# Designing a minibinder against Cas5/CasD, swap by swap

The binder covers a loop-rich surface of Cas5/CasD, a type I-E CRISPR-associated protein from Desulfobacter. Prolines and other nonpolar residues form much of this surface, with charged side chains and a few strands alongside. The 72-residue binder lies across it with two helices joined by a long, acidic loop.

Target sequence: MNNIQNCLGLYLDAPMQSWGYQSRFDRRTSFSFPTKSGIIGMICAAMGVDRSSPNILQDLSILKMTMLMFQNNGRLTDFHTVGGGWDKKSNAGHIVKTAQDRVGSTVITRREYLQQSRYGVLIMGESLFLKKIADALYDPKWGIWLGRKSCIPATPVCQGIFSDEKAAINHLEKIAGNQVLRTMEEADCFEEGSDTLNDIPVHFGKRSYSPRRVRI

Starting binder: DRRRLRRIQRAFRRIVRRVDAYTLRQIRNGDGDPDFDDDYDYDNDDSPYGRLFRRYHRIYRQMQRLEYRLRQ

Folding the sequences together gives this model.
């Protein structure tokens, strides 16, 4: 029985971030805010828990998450080739080549990154569960990244547990050096939402997600 | 102690800049983002890029563990 509600504050500051939840073939766009599935995946990595474990996904998915934007300095598009596979000498393991690799062997994909973006995440929940999450983020079992593995944090992600959302926001604005520019909140009912996002993870391996209503 | 934390924080800022510069260079050269699908294994990549990411993660953990201890 949890009686005490606290707010876990996360700070997402990196040279690049990518919060995709869409197609995995030829275009991988980034959403303008961190996605709930992306945050849950990051927490799972920190805990060292298999992301296919349904119990942990359910426990994390019921937490109310509010996304705060402090800075968004544009987008970078990377044209990545997934080639026919004769050239494996690059670090990326890609090819874009010669005329011979013509039919269906080479695929150009587009990957978007948010450049020099700064976000906050407010996670409301029972204090003991939030402490478990915070402890994992302080000493992550696996790596922490902001969307894609190349998107490394430039600032510690876990900022602590606060008595309420206002205290967390005050702290995050201080370290960001800026006021909140935009907010994405979870809506309590359909009519209070402005958008529907398919970013509640049901099963990462099957790429199965449920919708939620948000207010931007 | 706090002197050790400040030293690690400086190393962390340096490694972040190096990773970012390397990643941007790979993108600009048309080789694509060295960040790969979730399957990329930095632990087993002996290239300069893999070594850079392993160093980043090591420094991040050292910094966070020390910061956590000093908080108590």
């Amino acid at each position: 029985m949890n009686n005490i509600q606290n707010c876990l504050g996360l700070y997402l500051d990196a040279p690049m971030q990518s919060w995709g939840y869409q197609s995995r073939f030829d275009r991988r766009t980034s959403f303008s805010f961190p996605t709930k599935s992306g945050i849950i995946g990051m927490i799972c990595a920190a805990m060292g828990v298999d992301r296919s474990s349904p119990n942990i996904l359910q426990d994390l998915s019921i937490l109310k998450m509010t996304m705060l934007m402090f800075q968004n300095n544009g987008r970078l598009t990377d044209f990545h080739t997934v080639g026919g596979g004769w050239d494996k000498k690059s670090n990326a393991g890609h090819i874009v080549k010669t005329a011979q690799d013509r039919v269906g062997s080479t695929v150009i994909t587009r990957r978007e990154y948010l450049q020099q973006s700064r976000y906050g995440v407010l996670i409301m929940g029972e204090s003991l569960f939030l402490k478990k999450i915070a402890d994992a983020l302080y000493d992550p079992k696996w790596g922490i990244w902001l969307g894609r593995k190349s998107c490394i944090p430039a600032t510690p992600v876990c900022q602590g547990i606060f008595s309420d959302e206002k205290a967390a926001i005050n702290h995050l604005e201080k370290i960001a050096g800026n006021q909140v520019l935009r907010t994405m909140e979870e809506a309590d009912c359909f009519e209070e939402g402005s958008d529907t996002l398919n970013d509640i993870p049901v099963h990462f391996g099957k790429r199965s997600y449920s919708p939620r209503r948000v207010r931007i | 102690d706090r002197r050790r934390l400040r030293r690690i924080q400086r190393a962390f800022r340096r490694i972040v800049r190096r990773v970012d510069a390397y990643t941007l260079r790979q993108i600009r050269n048309g080789d694509g983002d060295p960040d790969f699908d979730d399957d990329y294994d930095y632990d087993n990549d002996d290239s300069p890029y893999g070594r850079l990411f392993r160093r980043y993660h090591r420094i991040y953990r050292q910094m966070q563990r020390l910061e956590y201890r000093l908080r108590q």

All structures and binding effects here are model predictions, not experimental findings. Each step makes one or two swaps in the best design so far, the incumbent, and is compared with it.

## Y56L+R65H

What happens when helix 2 trades a tyrosine for leucine and an arginine for histidine? Predicted affinity is far lower, and the incumbent stays. Binder Y56 rested on target I152 and hydrogen-bonded to the backbone of target P153, while binder R65 formed a salt bridge with target D139. Leucine has no hydroxyl, and histidine is shorter and mostly uncharged, so either loss could matter. The variant cannot be placed reliably on the target, leaving its contacts unknown.

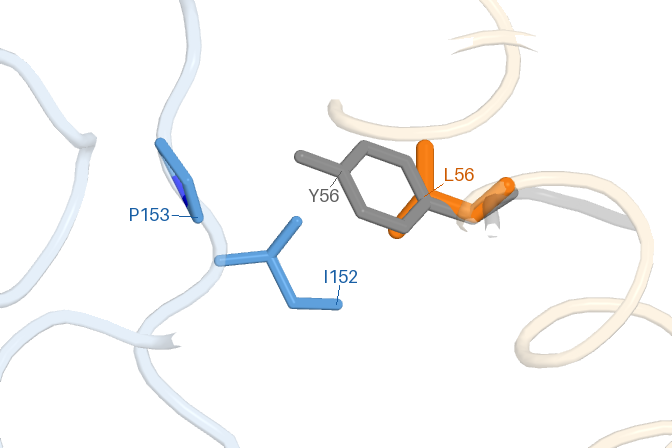
Y56L beside target I152 and P153, with the old side chain gray, the new one orange and target residues blue. Dashes in these pictures mark polar contacts in a single prediction; a bond that most other predictions lack is treated as absent in the text.

## R61K

Can lysine stand in for arginine in helix 2? Predicted affinity is about the same, and the swap is not kept. Binder K61 still lies against target P140 and hydrogen-bonds to its backbone, but loses arginine's bond to the backbone of target K141. That bond appears dispensable.

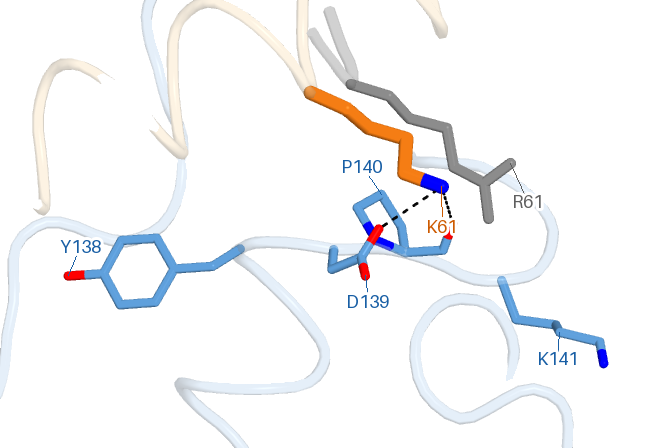
R61K with target Y138, D139, P140 and K141.

## F36Y

Does a hydroxyl on the loop's phenylalanine matter? There is no clear predicted change, so the incumbent stands. Binder F36 had no persistent partner, and Y36 only grazes target R28 and R111, apparently too lightly to count.

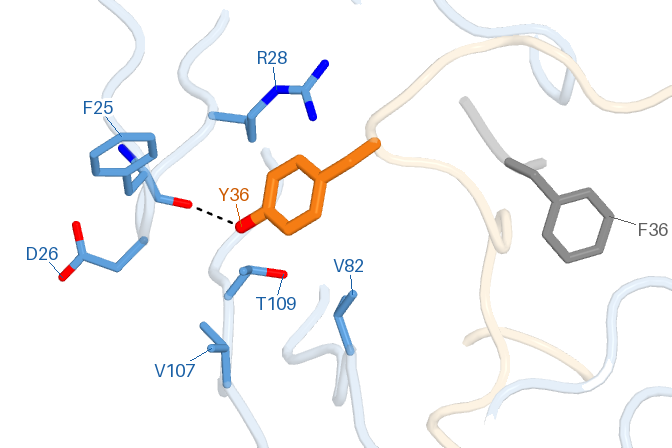
F36Y near target F25, D26 and R28, with the old binder overlaid on the new pose.

## D31E+D35E

What if two of the loop's aspartates grow by a carbon? Predicted affinity holds level, and neither swap is kept. Binder residue 31 goes from brushing target H80 and A92 to a backbone hydrogen bond with H80. Binder residue 35 stays at the fringe of target R111, exchanging a slight touch on target K149 for one on R148. The longer acids keep their charge but form no steady salt bridge.

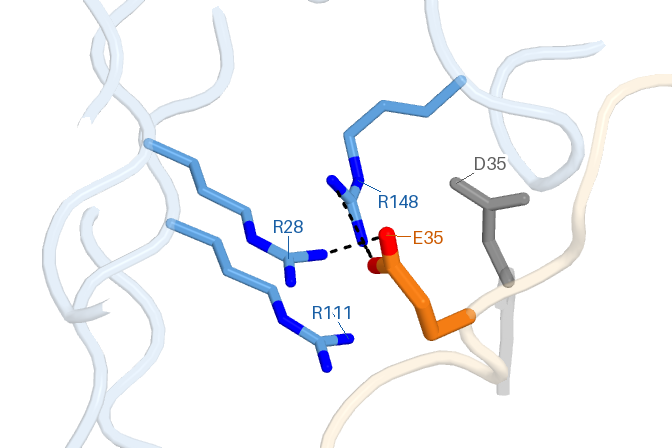
D35E with target R28, R111 and R148, the old binder overlaid on the new pose.

## Y22L+R71V

How does the binder fare with an aliphatic swap in each helix? The prediction hardly moves, and the incumbent remains. Binder position 22 has no lasting target contact before or after. V71 gives up the hydrogen bond from binder R71 to target Y138, while binder Y68 picks up one to target D135. The lost bond may be minor, or offset by the new one.

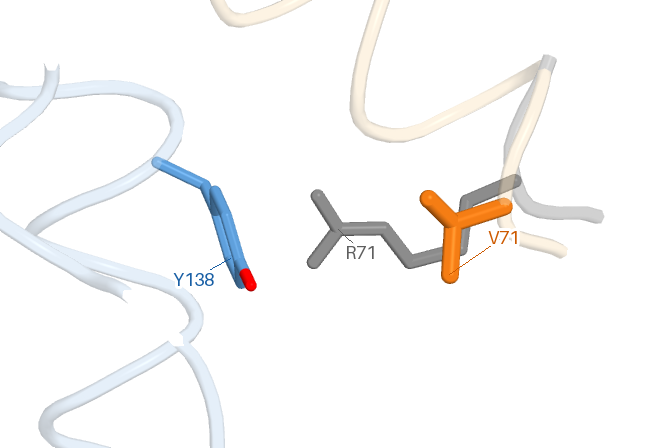
R71V beside target Y138.

## Y22L

And what does the helix 1 swap do alone? Predicted affinity is essentially unchanged, so it is set aside. Neither tyrosine nor leucine engages the target steadily. The salt bridge from binder D38 to target R51 disappears without evident cost, suggesting that it is not essential by itself.

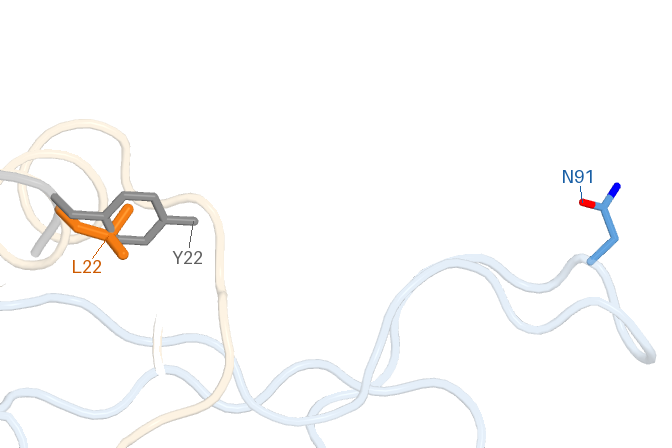
Y22L near target N91.

## V16Y

How does an aromatic ring do in place of valine in helix 1? It brings a predicted loss and is discarded. Binder V16 sat against target I152 and A154, and Y16 touches both along with target P15 and P153. The extra contacts do not explain the loss. Perhaps the bulky ring crowds a nonpolar spot that suits a compact side chain.

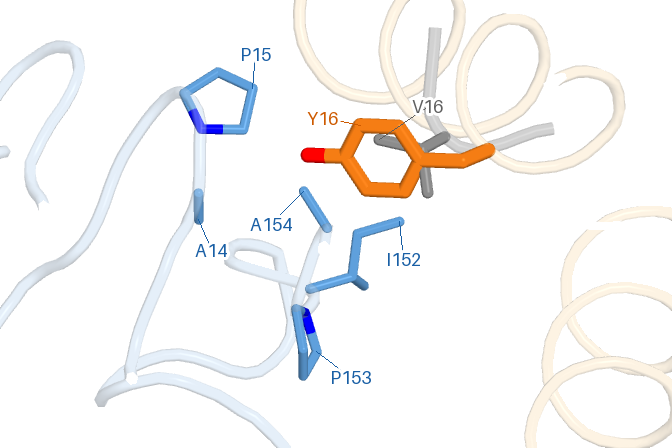
V16Y among target A14, P15, I152, P153 and A154.

## F36L

What about leucine for the loop's phenylalanine? Predicted affinity stays level, and the incumbent holds. Unlike the unengaged F36, binder L36 leans on target K149, whose long side chain offers some nonpolar surface. With tyrosine also neutral, this position seems tolerant in the present loop.

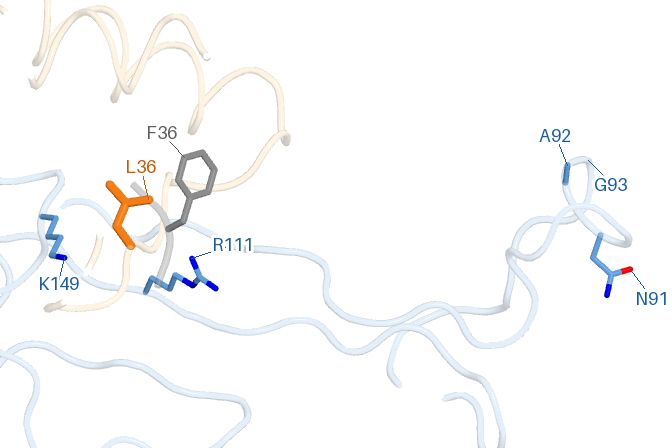
F36L with target N91, A92, G93, R111 and K149.

## D37I

Does replacing a loop acid with isoleucine make a difference? There is neither a predicted gain nor a loss, and the swap is dropped. Binder D37 had no steady contact, and I37 just skims target S150, offering little chance to bury its nonpolar surface. The bridge from binder D38 to target R51 again goes missing.

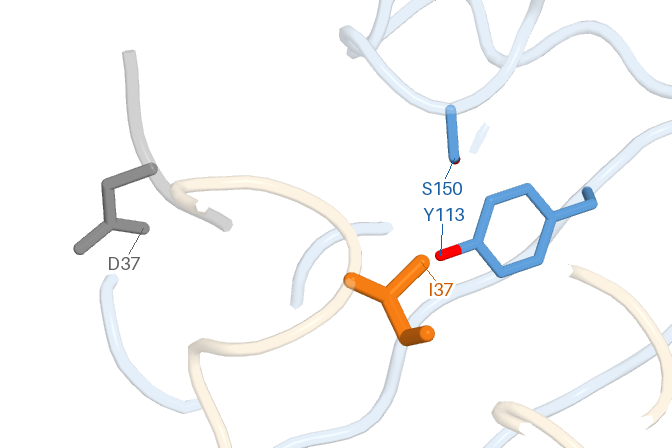
D37I near target Y113 and S150, with the old binder overlaid on the new pose.

## G32E

What comes of turning a loop glycine into glutamate? Predicted affinity is much as before, leaving the incumbent in place. Binder G32 lightly touched target D78 and H80, whereas E32 has no regular partner. The added charge probably faces solvent.

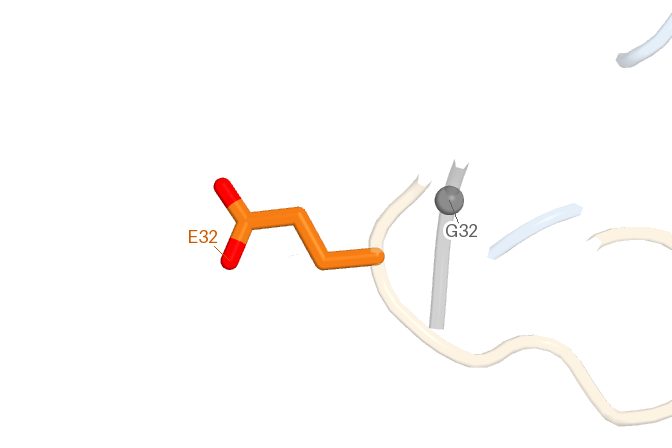
G32E with the old binder overlaid on the new pose and no target residue near enough to draw.

## D20S

Is serine any different from aspartate in helix 1? The two come out about even in predicted affinity, so aspartate stays. Both D20 and S20 of the binder rest against target P15. A proline ring offers no charge to pair with, which may be why the carboxylate is optional.

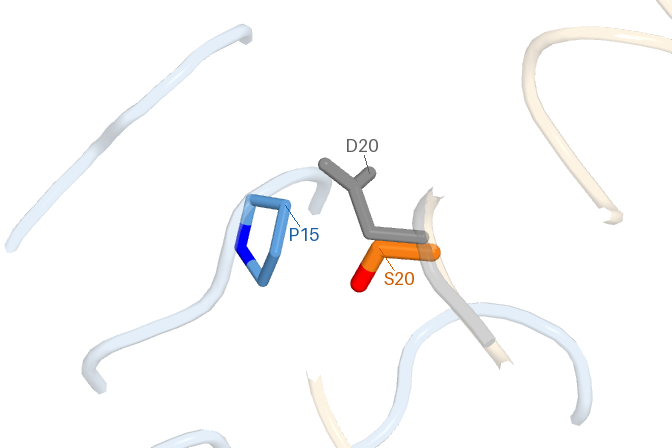
D20S beside target P15.

## D43R

What does a charge reversal late in the loop do? Predicted affinity is higher, and this design becomes the incumbent. Binder D43 had no stable contact, and R43 only brushes target K141 and W142, too little to explain the gain directly.

Elsewhere, binder D35 gains a salt bridge to target R28, and binder H57 a hydrogen bond to the backbone of target I144. A positive charge may ease repulsion within the acidic loop and help it settle. Binder Y56 also gains packing on target P153, but several neutral steps show that too.

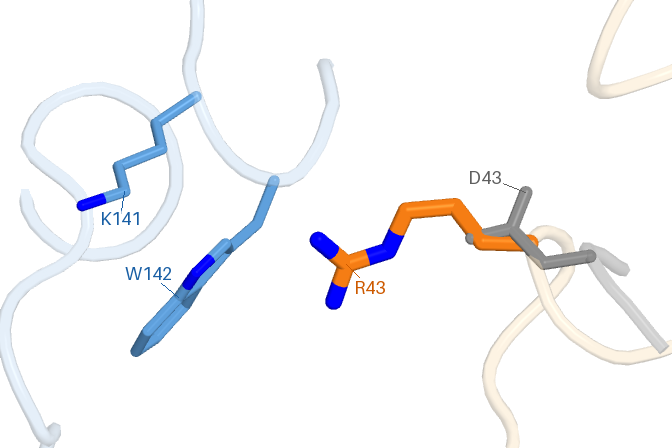
D43R with target K141 and W142.

## Y68R

How does arginine compare with tyrosine near the end of helix 2? The result is a predicted gain, and Y68R joins D43R in the incumbent. Binder Y68 lay against target Y138. R68 preserves that contact and adds a salt bridge to target D135. Arginine plausibly suits this site because it can lie along an aromatic ring while presenting its charge to a nearby acid.

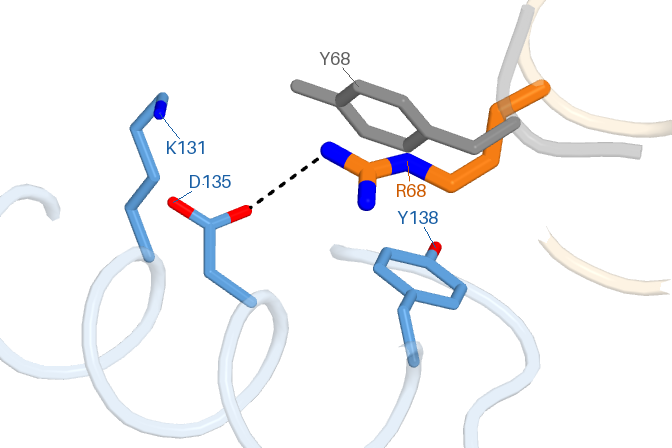
Y68R with target K131, D135 and Y138.

## D33T+R61P

What follows from threonine in the loop together with proline in helix 2? Predicted affinity rises, and both swaps are carried forward. In the incumbent, binder D33 hydrogen-bonded to target D78, R111, Y113 and S150 and formed a salt bridge with target R148. T33 concentrates on D78, keeping the backbone bond and adding a side-chain bond. Binder R61 paired with target D139 and bonded to the backbone of target P140 and K141, whereas P61 simply rests on D139.

Binder I27 now reaches target L76, binder F36 meets target S150, and binder D35 gains a backbone bond with target R148, though binder R68 loses its bridge to target D135. A neutral hydroxyl may suit target D78 better than a second acid and let the loop reseat. Proline usually strains a helix, however, and neither swap can be credited separately.

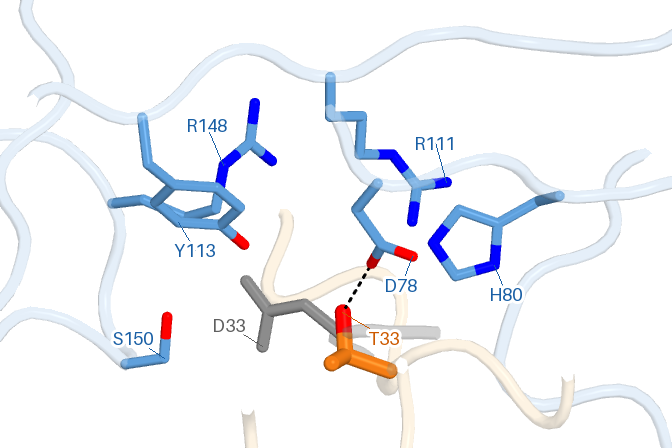
D33T with target D78, H80, R111, Y113, R148 and S150.

## F12L+I27F

What if helix 1 loses a phenylalanine at one position and gains one at another? A large predicted loss follows, and the incumbent is retained. Binder F12 covered target A154, which L12 no longer contacts steadily. F27 keeps the contacts of binder I27 with target L76 and D78 and adds Y113. Meanwhile, binder T33 loses its side-chain bond to target D78, and binder Y60 leaves target P156. Leucine may be too short, the new ring may disturb the loop, or both.

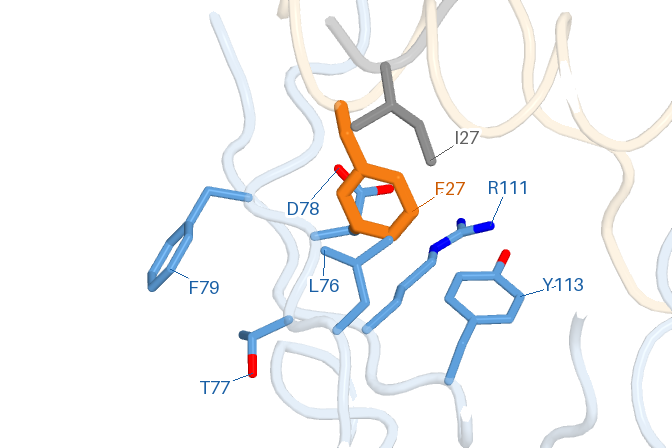
I27F with target L76, T77, D78, F79, R111 and Y113.

## D38Y+Y60G

How does a new tyrosine in the loop combine with glycine in helix 2? Predicted affinity falls sharply, and the pair is rejected. Binder D38 had a salt bridge to target R51 and a backbone bond to target K149. Y38 instead lies against target G41, A45, R51 and F204. Binder Y60 covered target P140, I144 and P156 and bonded to the backbone of V157, and G60 keeps none of this.

The binder shifts on the target. Removing a well-seated ring for a helix-weakening glycine is a likely cause, though the swaps are not tested apart.

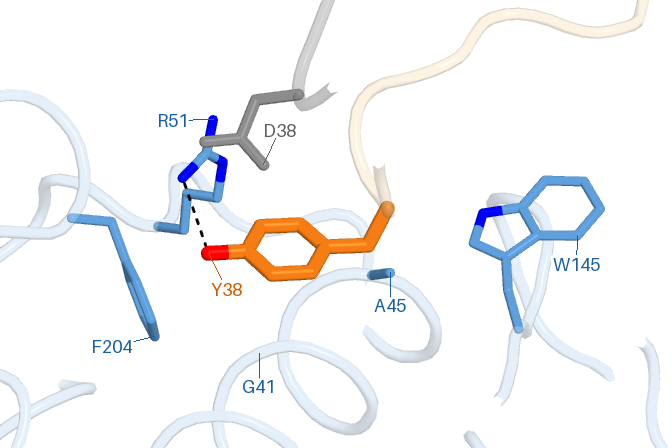
D38Y with target G41, A45, R51, W145 and F204, the old binder overlaid on the new pose.

## What the target wants from a binder

The best design carries D33T+D43R+R61P+Y68R. Its predicted affinity is far higher than the starting binder's, and its interface is modelled with confidence.

Final binder: DRRRLRRIQRAFRRIVRRVDAYTLRQIRNGDGTPDFDDDYDYRNDDSPYGRLFRRYHRIYPQMQRLERRLRQ

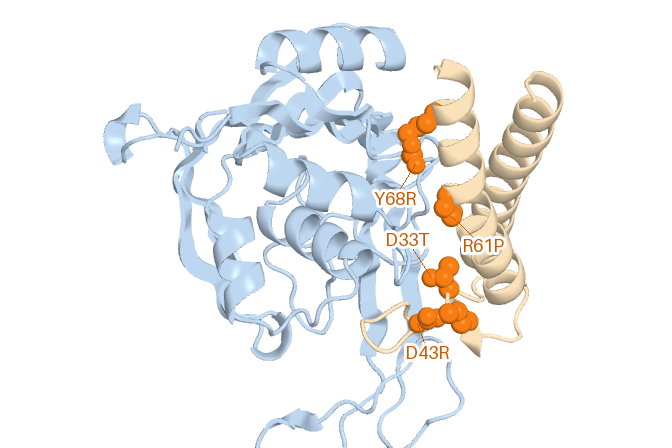
The final complex, with the target pale blue, the binder pale orange and side chains that differ from the start as orange spheres.

The predictions favor well-fitted nonpolar side chains over target P15, P140, I144 and the stretch from I152 to P156. Binder F12 and compact V16 supply these from helix 1, with I27 on the neighboring strand. From helix 2, binder Y56 and Y60 each combine ring packing with a hydrogen bond to the target's backbone.

Around this core, the predictions favor matched polar chemistry: binder R65 at target D139, R68 along target Y138, and the acids D35 and D38 facing target R28, R111 and R51. They also favor arginine over aspartate at binder position 43, and T33, whose hydroxyl meets target D78, when paired with P61. Binder positions 20, 22, 32, 36 and 37 tolerate the swaps tried in the starting design.

The predictions argue against tyrosine at binder position 16, and against the pairs that remove F12, Y56 or Y60, although their partner swaps may share the blame. On this surface, more contacts alone do not mean higher predicted affinity.